The target is a Hint domain-containing protein from Defluviimonas, possibly a single domain of it. Its binding site spans strands bearing hydrophobic side chains, a helical stretch and neighboring loops. The binder is a 72-residue minibinder with two helices.

Target sequence: MALSPQHSPFPQTTGFAPGTGIATERGEVAVEDLKANDRILTMDHGYRRLIWSGALPRPQDHRLVRVPADSLGPGLPQRPLHLGVHHRLLLSGPRVALHIGDHEALATADHLAGTGRQSSDLLHSAPLFQLLLGDHELILANGIWCESLFADANWFTNPPAALGTHLRDCLRTPHIQTARTCLSRQQTAAIMGPIRRDGGLAA

Starting binder: MDDDDDDDDGEKKGLKNRVLRYQFAAYNAMLQALERELRSSGGMSSEKRRRIERLYEKYRKEYRRLRREYFR

Predicted starting complex, target first:
Amino acid sequence: MALSPQHSPFPQTTGFAPGTGIATERGEVAVEDLKANDRILTMDHGYRRLIWSGALPRPQDHRLVRVPADSLGPGLPQRPLHLGVHHRLLLSGPRVALHIGDHEALATADHLAGTGRQSSDLLHSAPLFQLLLGDHELILANGIWCESLFADANWFTNPPAALGTHLRDCLRTPHIQTARTCLSRQQTAAIMGPIRRDGGLAA
Amino acid sequence: MDDDDDDDDGEKKGLKNRVLRYQFAAYNAMLQALERELRSSGGMSSEKRRRIERLYEKYRKEYRRLRREYFR
Repeated sequence: MALSPQHSPFPQTTGFAPGTGIATERGEVAVEDLKANDRILTMDHGYRRLIWSGALPRPQDHRLVRVPADSLGPGLPQRPLHLGVHHRLLLSGPRVALHIGDHEALATADHLAGTGRQSSDLLHSAPLFQLLLGDHELILANGIWCESLFADANWFTNPPAALGTHLRDCLRTPHIQTARTCLSRQQTAAIMGPIRRDGGLAA
Repeated sequence: MDDDDDDDDGEKKGLKNRVLRYQFAAYNAMLQALERELRSSGGMSSEKRRRIERLYEKYRKEYRRLRREYFR
């Protein structure tokens, strides 16, 4: 089955639901409470300055993916994590390495839901928050590594109206490289299938 | 010894500790899982075995590098 075709892969279909705890220099902060210049913990570059955060308008019948607590291993995530369907989160482990030659990759939340992870639409109308940093980064959300906003060249030149002014005012050049290789739906399905069967590599 | 790890330095130490703990845990889990695959894989093709062995050596080397970096 192809990705849900009625929803665009545009950034308005990514983001964190309210209440998501983001690791910062001043501790864990709810995503809706982040402020410009907060210093966000990133896996690759230490604490980095938050350029912009905010909610994007969402279509009314927009669903979320729910990642249940402990579903990716003990404490991973520490609490249920609700993500826009196209938001990407870190998969790591030997099955990833066997498939792509690197033990870490970004998987799309909706692709993980399609492999048997539960999804939830309890937050249909809730805004989704984005974090813009100087580069595309891996950040901690409810204890698991997730992507920040990837503001590539296409986004940079053709942003949604609500974000476009902020993007060009705050980030002078587009993001060029994703923090990790991004998996297709097919790659995600291939990697996750055996793990679900035996459960041994869920961490 | 960094004795300013109360409030301010606690966040610097916390950053180093959290990322490094993830990295060590990830590499350890990788190496253990690859070893299990090699031990329990009756019927494994020669190609798959070689791929697993190459990954094991890659991550063993990276783990040792991380340890040297952390303790140096």

All structures and binding effects described here are computed, not measured. Each mutant is built on the template, meaning the best design so far.

## Mutant 1

If the binder takes lysine in place of Arg18, aspartate in place of Tyr22, and isoleucine in place of both Glu37 and Leu55, it is predicted to bind far less strongly. In the template's first helix, Arg18 touches target Leu41, while Tyr22 lies against target Met43 and Trp145 and hydrogen-bonds to Glu104. Aspartate seems ill suited to that largely hydrophobic patch, but the mutant has no reliable pose and no mutation is isolated.

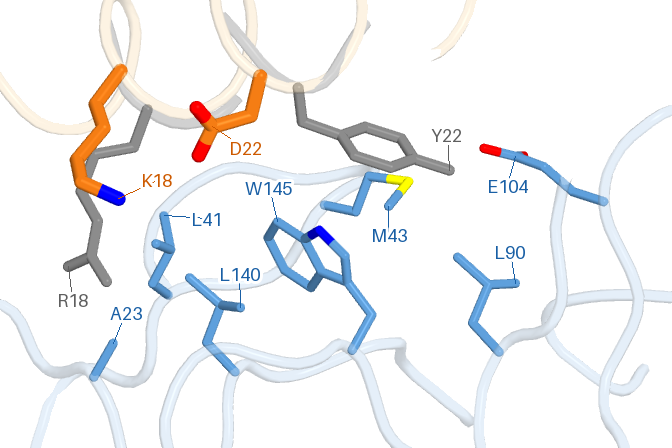
Aspartate in place of Tyr22 and lysine in place of Arg18, overlaid on the template's pose, with old side chains gray, new ones orange and target residues, including Leu41, Met43 and Trp145, blue. Each close-up shows one of several predicted models, with close polar atoms joined by dashes; a bond that most other predictions lack is treated as absent in the text.

## Mutant 2

Relative to the template, a mutant with valine in place of Ala33 is predicted to bind worse. This first-helix alanine rests against target Pro94. The mutant cannot be placed with confidence, but a branched side chain may fit less comfortably than a methyl group.

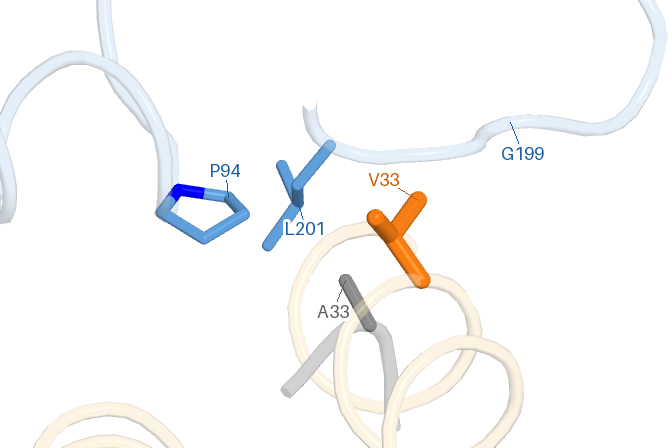
Valine in place of Ala33, near target Pro94 and Leu201.

## Mutant 3

Given glutamate in place of Lys48 and phenylalanine in place of Tyr59, predicted binding drops sharply. In the template's second helix, Lys48 has no steady partner, while Tyr59 presses against target His103 and hydrogen-bonds to it. Without a dependable mutant pose, the cause stays open.

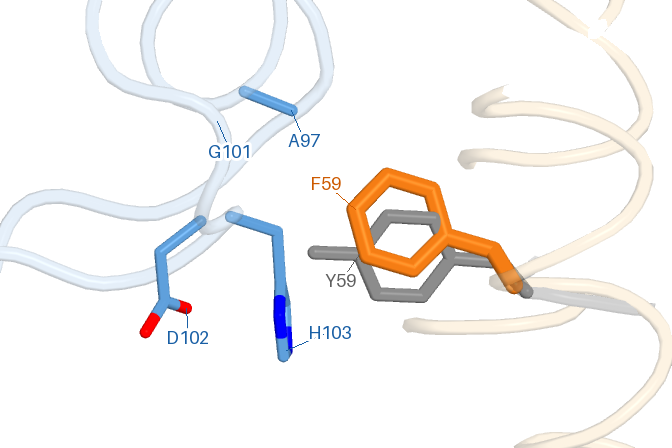
Phenylalanine in place of Tyr59, overlaid on the template's pose near target Ala97 and His103.

## Mutant 4

With serine in place of Met1 and phenylalanine in place of Tyr59, predicted affinity increases, and this mutant becomes the template. Binder Phe59 gives up the hydrogen bonds but nestles against target Ala97, Asp102 and His103, while binder Leu55 gains contact with target Gly101. This packing may outweigh the losses, which include binder Tyr22's bond to target Glu104. Binder position 1 makes no lasting contact either way, though it may contribute.

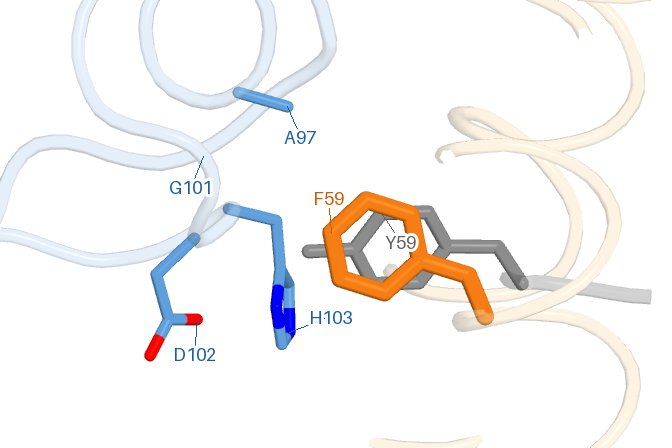
Phenylalanine in place of Tyr59, beside target Ala97, Asp102 and His103.

## Mutant 5

With valine in place of Ala33 and glutamate in place of Lys48, modelled recognition of the target is poorer. The contacts look favorable: binder Glu48 turns a repulsion with target Arg196 into a salt bridge, and binder Val33 reaches target Leu201 as well as Pro94. Valine is the likelier liability, since it also loses on its own.

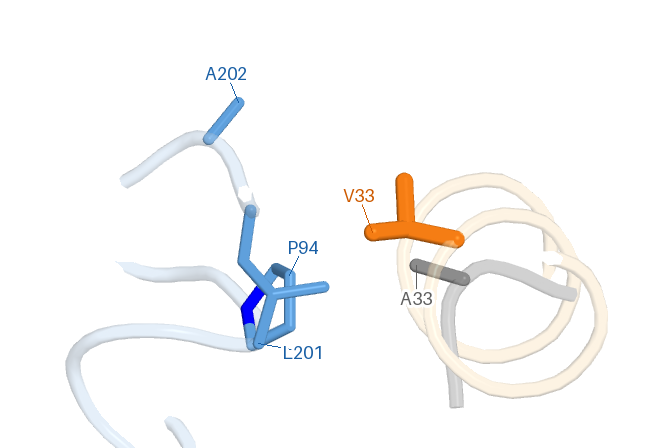
Valine in place of Ala33, near target Pro94, Leu201 and Ala202.

## Mutant 6

Should the binder adopt leucine in place of Tyr22, phenylalanine in place of both Leu34 and Leu55, and glutamine in place of Lys58, the target is expected to be held far more weakly. No reliable pose emerges. Leucine cannot reproduce binder Tyr22's hydrogen bond to target Ser92, and a ring at binder position 55 may crowd target Ala97, Leu98 and Gly101, but any of the four mutations could contribute.

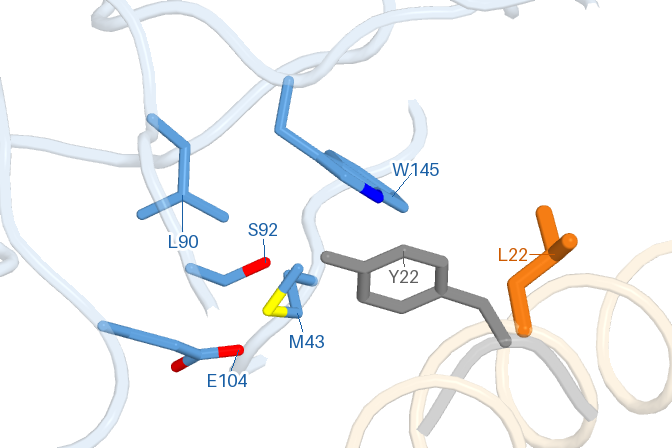
Leucine in place of Tyr22, overlaid on the template's pose near target Met43, Ser92 and Trp145.

## Mutant 7

If the binder takes tryptophan in place of Asp7 and glutamate in place of Ala29, it is predicted to bind less strongly. Neither position, one in the opening loop and one in the first helix, steadily touches the target before or after. The contacts do not explain the loss.

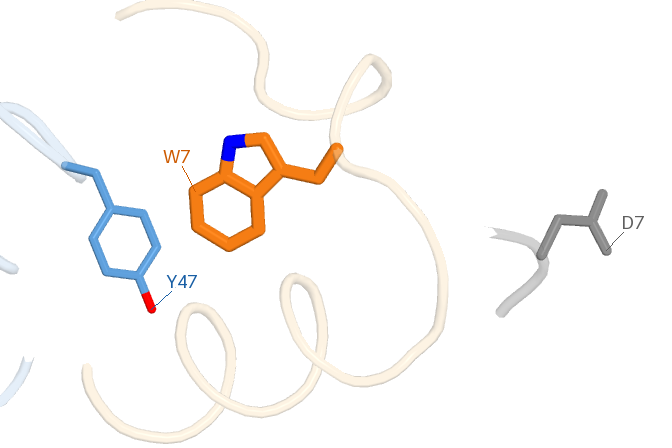
Tryptophan in place of Asp7, with target Tyr47 and the old binder overlaid on the new pose.

## Mutant 8

Relative to the template, a mutant with tryptophan in place of Leu15 and threonine in place of Arg18 is expected to bind better, and both mutations are kept. Where the first helix's Leu15 meets only target Tyr47, the broad indole covers Leu41, Gly46 and Tyr47. One turn along, binder position 18 switches from target Leu140 to Leu41. Together they plausibly cover this hydrophobic surface more fully.

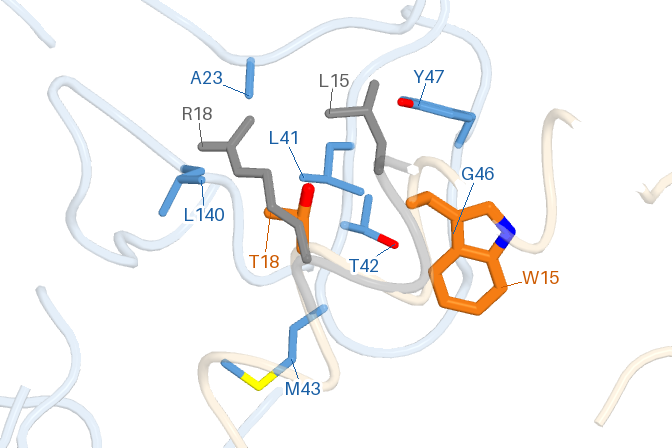
Tryptophan in place of Leu15 and threonine in place of Arg18, near target Leu41, Gly46 and Tyr47.

## Mutant 9

Given lysine in place of Tyr22 and threonine in place of Ala33, computed binding drops steeply, and the pose becomes uncertain. Lysine would put a charge where the binder's ring meets target Met43 and Trp145. Threonine, branched like valine, may sit awkwardly against target Pro94.

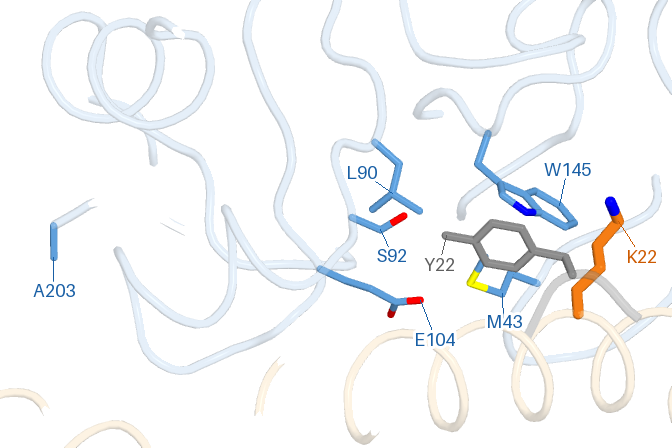
Lysine in place of Tyr22, near target Met43, Glu104 and Trp145.

## Mutant 10

With arginine in place of both Tyr22 and Phe59, predicted affinity decreases greatly. The template's rings contact target Glu104 and Asp102 respectively, so positive charges might seem suitable, yet no convincing pose results. Nearby acids apparently cannot compensate for the lost aromatic packing at one or both positions.

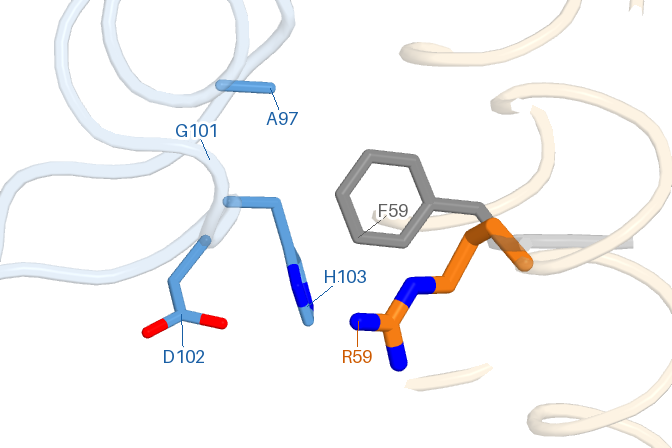
Arginine in place of Phe59, overlaid on the template's pose near target Asp102 and His103.

## Mutant 11

With valine in place of Met30, modelled recognition of the target is better, and this mutant becomes the template. Valine keeps the first helix against target Pro94 and His103 but loses Gly93, and binder Leu55 loses target Ala97. The contacts alone do not explain the gain; perhaps a compact side chain gives up less freedom on binding than flexible methionine.

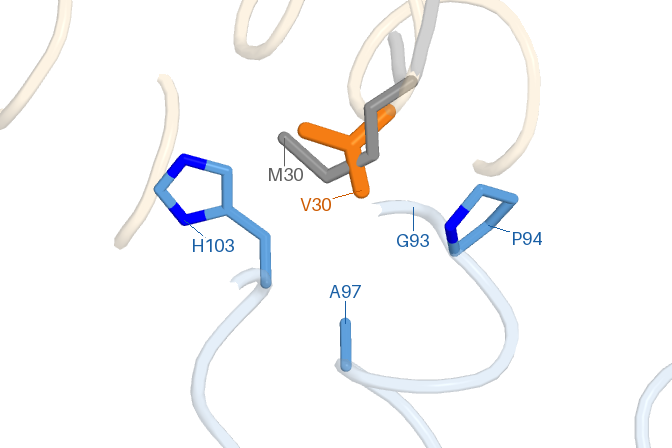
Valine in place of Met30, near target Gly93, Pro94 and His103.

## Mutant 12

Should the binder adopt lysine in place of Ala26, leucine in place of Ala33, phenylalanine in place of Leu55 and tyrosine in place of Glu62, its predicted hold is far weaker. Every mutation adds bulk near the target, respectively by its His103, Pro94, Leu98 and Asp102. Crowding is a reasonable inference, though there is no trustworthy pose to confirm it.

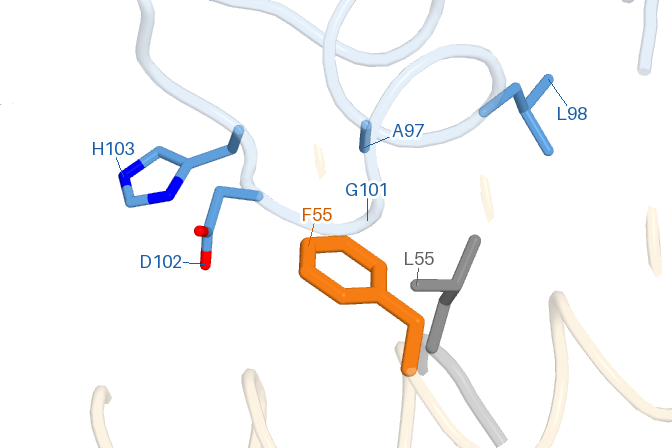
Phenylalanine in place of Leu55, overlaid on the template's pose near target Leu98 and Gly101.

## Mutant 13

If the binder takes tryptophan in place of Asp7 alone, it is predicted to bind about as strongly, and the template stays unchanged. Neither side chain finds a steady target partner from this loop, so the added hydrophobic surface seems to go unused.

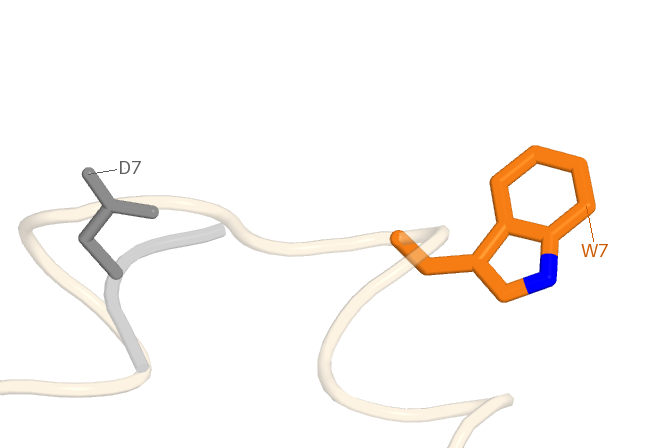
Tryptophan in place of Asp7, with the old binder overlaid on the new pose and no target residue near enough to draw.

## Mutant 14

Relative to the template, a mutant with leucine in place of Val19 and threonine in place of Leu55 is predicted to bind far worse. Binder Val19 fits against target Leu41, Met43 and Trp145, and binder Leu55 against target Leu98 and Gly101. The new pose is unresolved, but leucine may overfill the first patch, or the shorter, polar threonine may underfill the second.

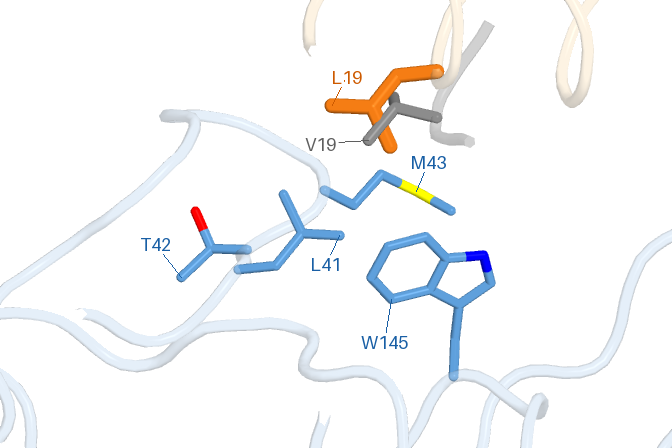
Leucine in place of Val19, near target Leu41, Met43 and Trp145.

## Mutant 15

Given glutamate in place of both Ala29 and Lys48, leucine in place of Met44 and glutamine in place of Glu62, predicted binding rises, and all four are kept. Binder Glu29 now leans on target Pro94, and binder Gln62 removes a negative charge near target Asp102. Binder Leu44 and Glu48 make no steady contact. Added packing and reduced repulsion may both help, though neither is isolated. Both new glutamates also occur in losing mutants, so a combination's outcome need not describe each member.

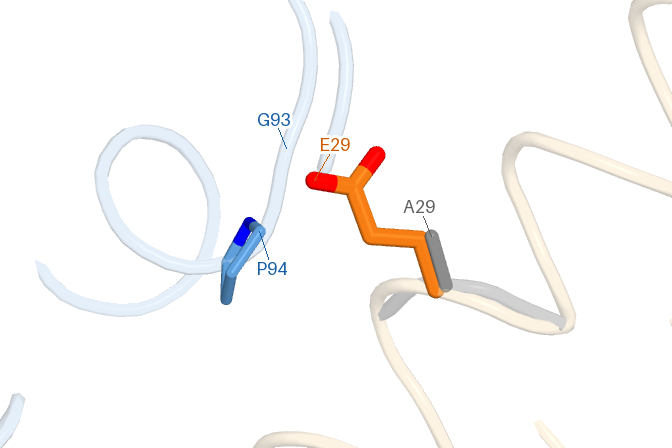
Glutamate in place of Ala29, near target Gly93 and Pro94.

## The resulting design

Mutant 15 is the best design overall and is predicted to bind far better than the starting binder.

Final sequence: SDDDDDDDDGEKKGWKNTVLRYQFAAYNEVLQALERELRSSGGLSSEERRRIERLYEKFRKQYRRLRREYFR

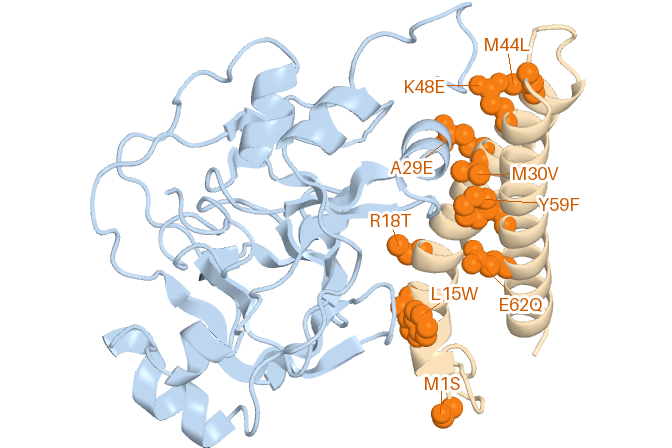
The final complex, with the target pale blue, the binder pale orange and side chains that differ from the start as orange spheres.

The predictions favor a first helix that covers the target's Leu41, Met43, Tyr47 and Trp145, using a broad aromatic at binder position 15 and compact, branched residues at 18 and 19. Binder Tyr22 adds both ring packing and hydrogen bonds to target Ser92 and Glu104. Around target Pro94, the binder does best with small side chains, Val30 and Ala33, with Glu29 alongside.

On the second helix, they favor Leu55 against target Leu98, Phe59 against target Ala97 and His103, and possibly a neutral residue at 62 near target Asp102. Binder Arg51 and Lys58 supply hydrogen bonds to the target's backbone, and Lys58 also forms a salt bridge with target Asp102.

They argue against enlarging binder Ala33 and, on evidence from combined mutations only, against replacing binder Tyr22 or Leu55, lengthening Val19, or exchanging Phe59 for a positive charge.